Client: The site on this Clan AA aspartic protease from Thermoprotei mixes greasy side chains with acidic ones and stretches of loop. How can a nanobody cover the greasy parts while satisfying the polar groups it buries?

The target: MAFHVGITFAEVEISGRRYRALVDTGFNGELVVSRRVAEEAGLRPFRTRERVLADGRVVKTGVAVAVVKINGEETEAFVEILDELPLDVLIGVYALERLGYVVDPRTGRLEKIGMYLI

The starting nanobody: QVQLVESGGGLVQAGGSLRLSCAASGRTFSIIAMGWFRQAPGKEREFVAAIYVVSDRTYYADSVKGRFTISRDNAKNTVYLQMNSLKPEDTAVYYCAASNSIFRLTSPSYYNYWGQGTQVTVSS

Modelled complex:
């Protein structure tokens, strides 16, 4: 199985615009977006946070709260703005767990665990 | 669930070149980045290079910039380290590693899977 082909993505909608979010199971956070996506979605950061980039540099991200749809489910989420993000949208472990998602270890697909429909 | 196998190590004279390979197998869908680390006797494992599997973005330790090149072949689930202008201080066991994240790629603790290593020895 080729690398890139099996990578997990989720659909995210922010301010009526759809994006494919890379699922990063090693990121302990909710959402990260590029500067471009933050501007398109009108995000207004209310604080900053420090993050360690791939190369070890420490940078500050802006932190906003937004109403988003993740695979069609609407929720409020923390969204960090990272200028050096090499893609549009990244979704981390905290958002996945809060919404009851896991990555299926057999298929690489994003699946709801223990979904108890209301 | 992911296995990494390094190859291409050996003995080489100073100034020479080697190309290391790391083949990944198993359930590789969560791997976002791959890297090379090295460990000389009595020293801590140190970062050498890393690459994303979703882009061509690369990172290098200062000690190897301009001499080493990391690359990938996604169709073969393989990452390479081309090592040129080798020096005796490059002598080490080289380890391939894989990460589920785009962050903190210079830290060994952020890599989820490791190979068993391949010896590189550079003689003067």
């Amino acid at each position: 199985m080729a690398f890139h082909v099996g990578i997990t993505f989720a659909e995210v909608e922010i301010s009526g615009r759809r994006y494919r979010a890379l699922v990063d199971t090693g990121f302990n956070g909710e959402l990260v977006v590029s500067r471009r996506v933050a501007e398109e979605a009108g995000l207004r950061p209310f604080r900053t946070r420090e993050r360690v980039l791939a190369d070890g540099r420490v940078v500050k991200t802006g932190v906003a709260v937004a109403v988003v749809k993740i695979n069609g489910e609407e929720t409020e989420a923390f969204v960090e703005i990272l200028d050096e993000l090499p893609l549009d949208v990244l979704i981390g472990v905290y958002a996945l767990e809060r919404l009851g998602y896991v990555v299926d270890p057999r298929t690489g697909r994003l699946e709801k665990i223990g979904m108890y429909l209301i | 669930q992911v296995q990494l196998v390094e190859s291409g190590g050996g003995l080489v004279q100073a100034g020479g070149s080697l190309r290391l390979s790391c083949a990944a197998s198993g359930r590789t869908f969560s791997i976002i980045a791959m890297g090379w680390f090295r460990q000389a006797p009595g020293k801590e494992r140190e970062f050498v290079a890393a690459i994303y599997v979703v882009s061509d973005r690369t990172y290098y330790a200062d000690s190897v910039k301009g001499r080493f090149t990391i690359s990938r072949d996604n169709a073969k689930n393989t990452v390479y380290l081309q090592m040129n202008s080798l020096k005796p201080e490059d002598t080490a066991v080289y380890y391939c590693a894989a990460s589920n994240s785009i962050f903190r790629l210079t830290s060994p603790s952020y890599y989820n899977y490791w190979g068993q290593g391949t010896q590189v020895t550079v003689s003067s």

Consultant: Each trial tests a replacement against the template, meaning the best design so far. All structures and binding outcomes here are computed, not measured. Nanobody numbering is sequential along the chain.

Client: The binder's CDR3 residue Ser101 hydrogen-bonds to target Asp24 and rests against Gly26. Does S101E damage binding?

Consultant: It does; predicted binding suffers, so Ser101 stays. No reliable pose emerges. Glutamate probably crowds the spot and brings a negative charge up against Asp24.

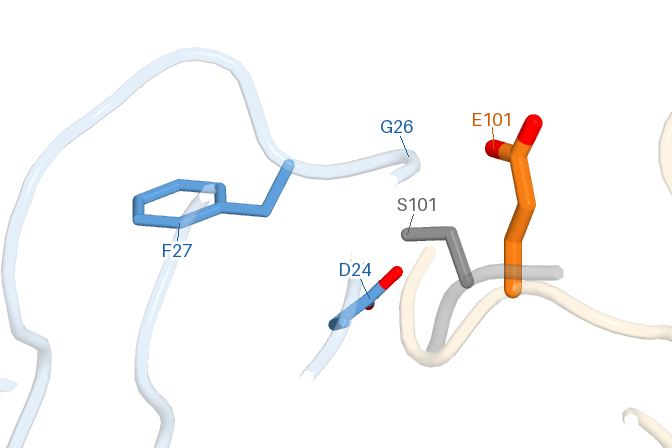
S101E near target Asp24, Gly26 and Phe27, with the old side chain gray, the new one orange and target residues blue. These views use one predicted model apiece and draw its polar contacts as dashes; a bond that most other predictions lack is treated as absent in the text.

Client: Tyr59, in the binder's CDR2, lies against target Ala54 and Asp55. After Y59S, does the binder attach better?

Consultant: No, it is predicted to attach less well, and Tyr59 remains. The variant's placement is uncertain. Serine is presumably too short to cover that target loop as the ring does.

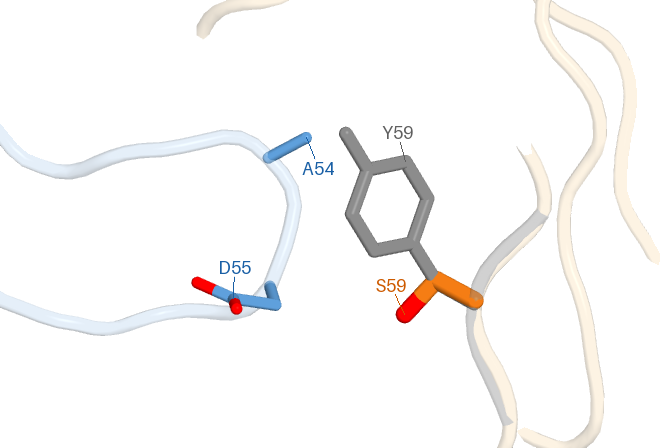
Y59S laid onto the earlier design's pose, beside target Ala54 and Asp55.

Client: The binder's Thr28, in CDR1, only grazes target Phe3. Is T28N an improvement or a regression?

Consultant: A large predicted improvement, and it becomes the template. Asn28 itself makes no lasting contact. Elsewhere, binder Asn74 gains contact with target His4, binder Phe103 reaches target Leu90, and binder Arg104 forms a backbone hydrogen bond with target Val52. Meanwhile, binder Arg27 lets go of target Pro105, and binder Arg57 loses its bond to target Glu84. The effect seems indirect, perhaps because asparagine allows backbone shapes that branched threonine resists.

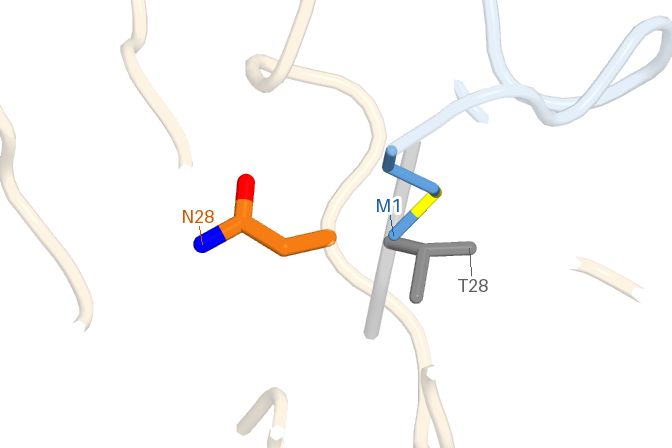
T28N near target Met1, with the old binder laid onto the new pose.

Client: The binder's Asn100, in CDR3, shares a backbone hydrogen bond with target Gly26. With N100Q, would it hold on more firmly?

Consultant: No, about as firmly in the prediction, so the template stands. Gln100 keeps that bond and adds backbone and side-chain bonds to target Thr25. However, binder Val54 leaves target Leu22, and binder Arg104 loses its bond to target Val52. The gains and losses may cancel.

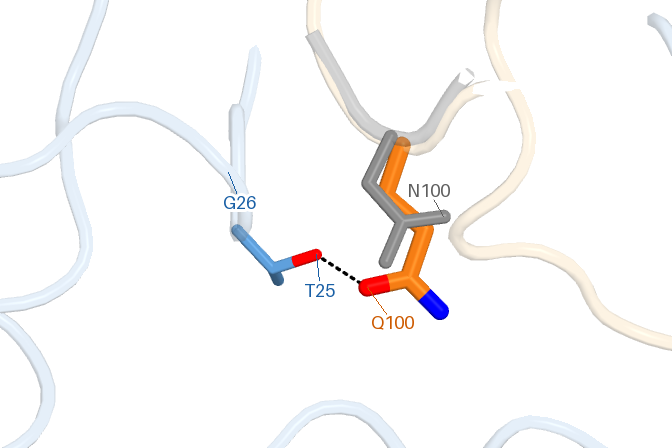
N100Q with target Thr25 and Gly26.

Client: The binder's Phe29, in CDR1, touches target Val5, Gly6 and the loop from Pro105 to Gly108. Assess whether F29N harms binding.

Consultant: It does; modelled binding suffers badly, and Phe29 is kept. The variant has no dependable pose. A small polar amide probably cannot replace a broad ring lying between two target segments.

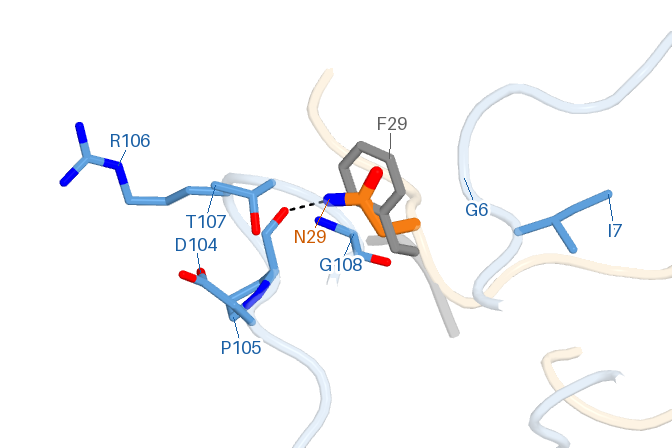
F29N among target Gly6, Ile7 and the stretch from Asp104 to Gly108.

Client: In the binder's CDR3, Phe103 nestles against target Phe27, Leu82 and Leu90. Does F103Y make it attach better?

Consultant: No, it is expected to attach far less well, and the replacement is dropped. Its position on the target is unresolved. The added hydroxyl may lack room, or a hydrogen-bond partner, among those greasy side chains.

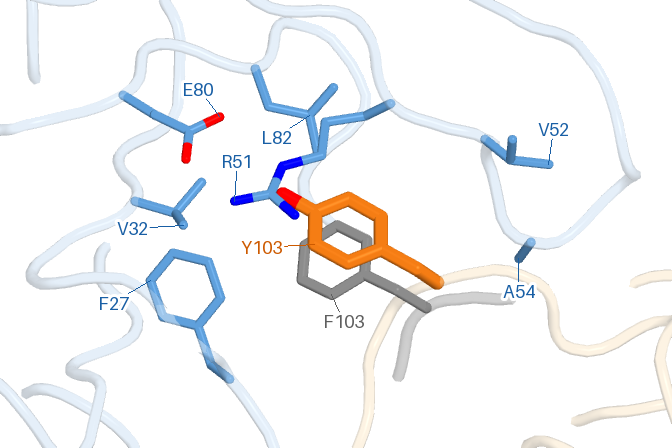
F103Y with nearby target residues, including Phe27, Val32, Glu80 and Leu82.

Client: The binder's Tyr52, in CDR2, contacts target Ala54 and Pro86. Is Y52F a step forward or back?

Consultant: Neither; it is predicted to perform on par, so Tyr52 stays for now. Phenylalanine keeps both contacts, suggesting that the hydroxyl contributes little.

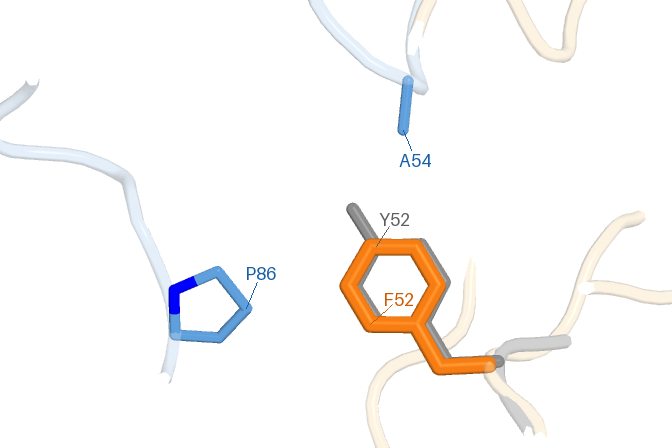
Y52F beside target Ala54 and Pro86.

Client: Ile31, in the binder's CDR1, has no consistent contact with the target. Would I31W give a firmer hold?

Consultant: No, a much weaker one in the prediction, and Ile31 is retained. No trustworthy pose results. Lost contacts cannot explain this, but tryptophan's bulk might obstruct the loop's approach to the target.

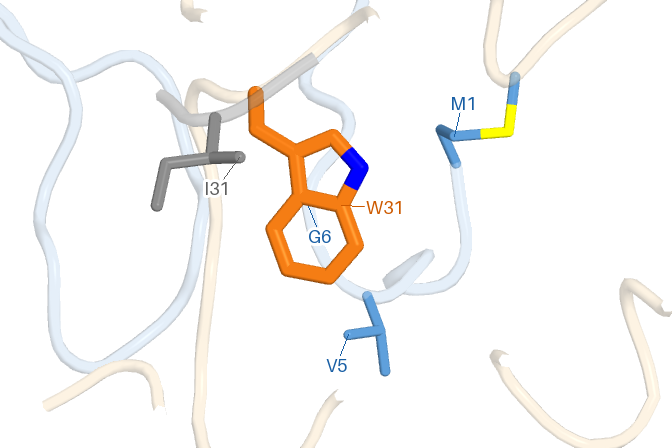
I31W near target Met1, Val5 and Gly6.

Client: Back at binder Tyr52, which meets target Ala54 and Pro86, does Y52M hurt binding?

Consultant: It doesn't; predicted binding improves, and Met52 joins Asn28 in the template. Methionine touches Pro86 but not Ala54, so the contacts alone don't account for the gain. A flexible nonpolar chain may settle against the proline more comfortably than either ring.

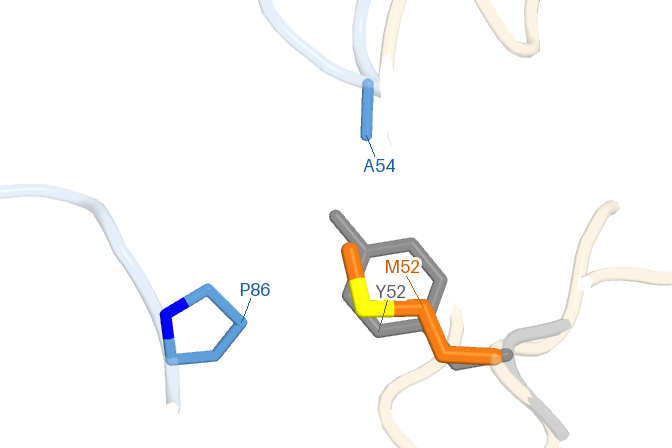
Y52M with target Ala54 and Pro86.

Client: Binder Phe103 still sits against target Phe27, Leu82 and Leu90. Is attachment better after F103S?

Consultant: No, computed attachment is far poorer, and the template is unchanged. The complex cannot be placed with confidence. Serine would leave the greasy patch largely uncovered; together with the tyrosine result, this suggests that both size and polarity matter.

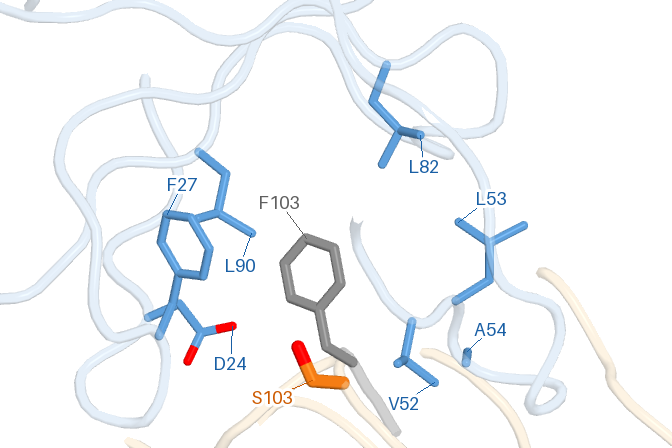
F103S with surrounding target residues, including Phe27, Leu82 and Leu90.

Client: The binder's Ile32, in CDR1, leans on target Leu22 and Asp24. Is I32P an improvement or a regression?

Consultant: A predicted improvement, and Pro32 is carried forward. It keeps Leu22 and gives up Asp24. New backbone hydrogen bonds link binder Asn28 to target His4 and Gly6, and binder Phe29 to target Thr8. Proline restricts the backbone, so it may hold CDR1 in a shape that pairs with the target's N-terminal stretch.

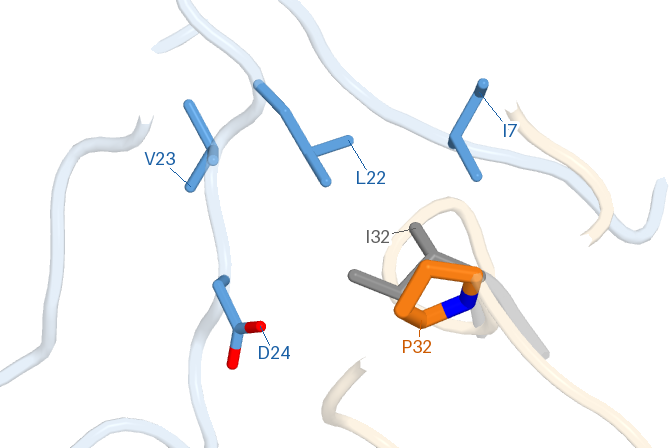
I32P near target Ile7, Leu22, Val23 and Asp24.

Client: Arg57, in the binder's CDR2, rests on target Pro86. Would R57I tighten the grip?

Consultant: No, the expected grip is about the same, and Arg57 stays. Isoleucine also meets Pro86, although binder Val54 loses touch with target Leu87. This position seems to offer nonpolar surface, with the charge mattering little.

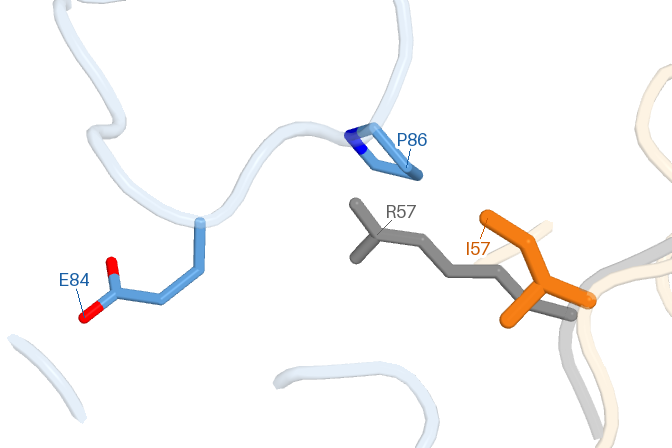
R57I beside target Glu84 and Pro86.

Client: Binder Phe29 now touches target His4, Pro105, Thr107 and Gly108, and its backbone hydrogen-bonds to Thr8. Does F29Y damage binding?

Consultant: It doesn't; predicted binding is stable, and the template keeps Phe29. Tyrosine preserves all those contacts. Given the asparagine result, the ring appears to be what counts, and here there is room for a hydroxyl.

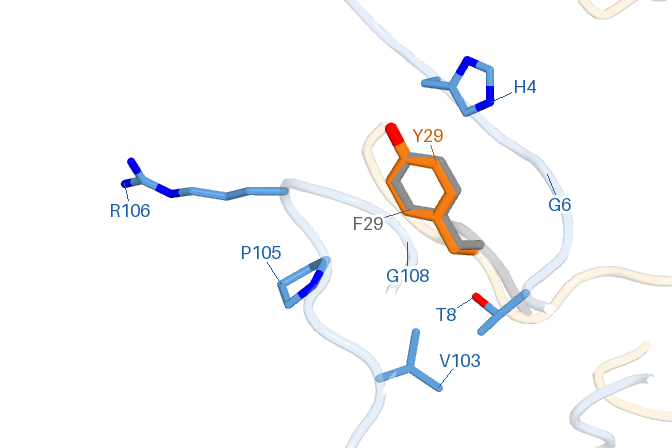
F29Y among target residues including His4, Thr8, Pro105 and Gly108.

Client: What about F103K, at the binder residue covering target Phe27, Leu82 and Leu90? Does the nanobody attach better?

Consultant: No, far less well in the model, so Phe103 remains. No convincing pose is found. Lysine has a hydrocarbon stem, but it lacks the flat ring, and burying its charge here would probably be costly.

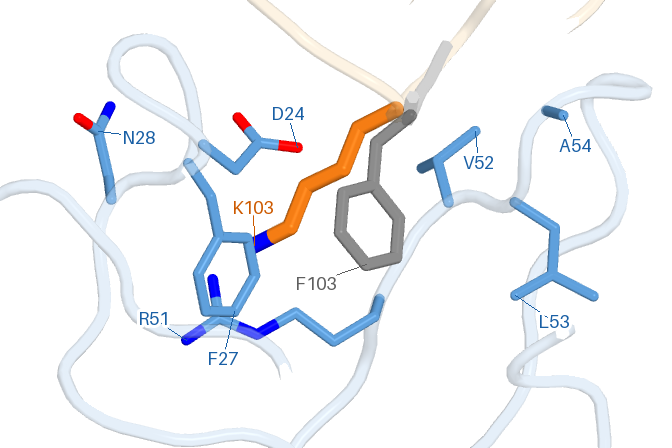
F103K laid onto the earlier design's pose, near target residues including Asp24, Phe27 and Val52.

Client: The binder's Ser109, in CDR3, makes no persistent target contact. Is S109R a gain or a loss?

Consultant: Neither; predicted binding is on par, and it is not adopted. Arginine finds no steady partner either, and probably faces solvent.

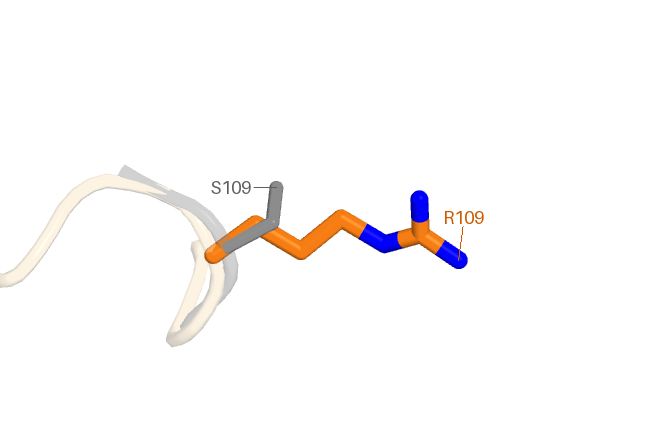
S109R, with no target residue close enough to be drawn.

Client: Asp56, in the binder's CDR2, also lacks a stable contact with the target. Would D56S make the hold firmer?

Consultant: No, it is predicted to be about as firm, and Asp56 stays. Serine likewise forms no regular contact, so this charge seems to matter little to the interface.

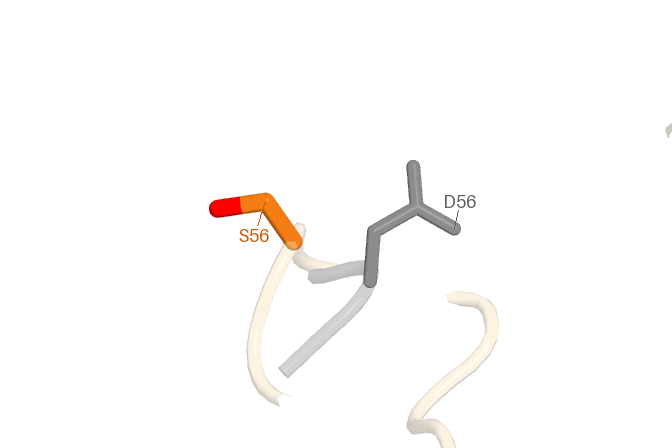
D56S, with no target residue near enough to show.

Client: Which design comes out best overall?

Consultant: The one carrying T28N, Y52M and I32P. It is predicted to bind far better than the starting nanobody, with a confidently modelled interface.

Its sequence: QVQLVESGGGLVQAGGSLRLSCAASGRNFSIPAMGWFRQAPGKEREFVAAIMVVSDRTYYADSVKGRFTISRDNAKNTVYLQMNSLKPEDTAVYYCAASNSIFRLTSPSYYNYWGQGTQVTVSS

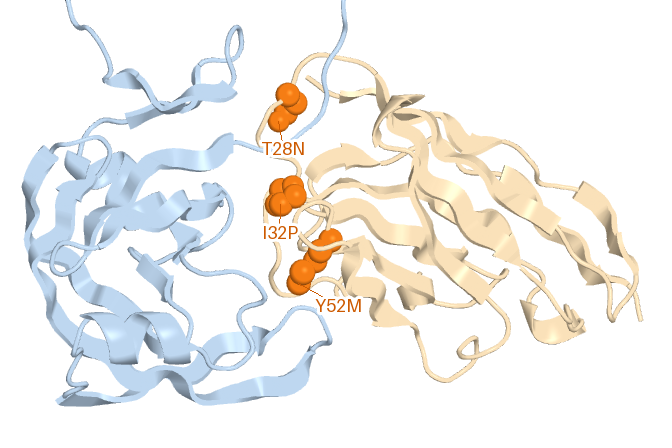
The whole final complex, with the target pale blue, the binder pale orange and side chains that differ from the start as orange spheres.

Client: So what does this target want from a binder?

Consultant: The predictions favor nonpolar anchors surrounded by backbone hydrogen bonds. In CDR3, they favor Phe103 against target Phe27, Leu82 and Leu90, and small, polar Ser101 beside target Asp24. Binder residues 104 to 106 also pair their backbone with target Leu53 and Ala54, though no trial replaces them.

In CDR1, they favor phenylalanine or tyrosine at 29 against the target's Pro105 loop, with Asn28 and Pro32, which probably help the binder's backbone meet target His4, Gly6 and Thr8. In CDR2, they favor flexible Met52 on target Pro86 and the Tyr59 ring over target Ala54 and Asp55. Binder positions 56, 57, 100 and 109 tolerate the replacements tried, without a predicted gain.

The things to avoid on the binder, by these predictions, are a hydroxyl or charge at 103, an acid at 101, small polar side chains in place of the rings at 29 and 59, and tryptophan's bulk at 31.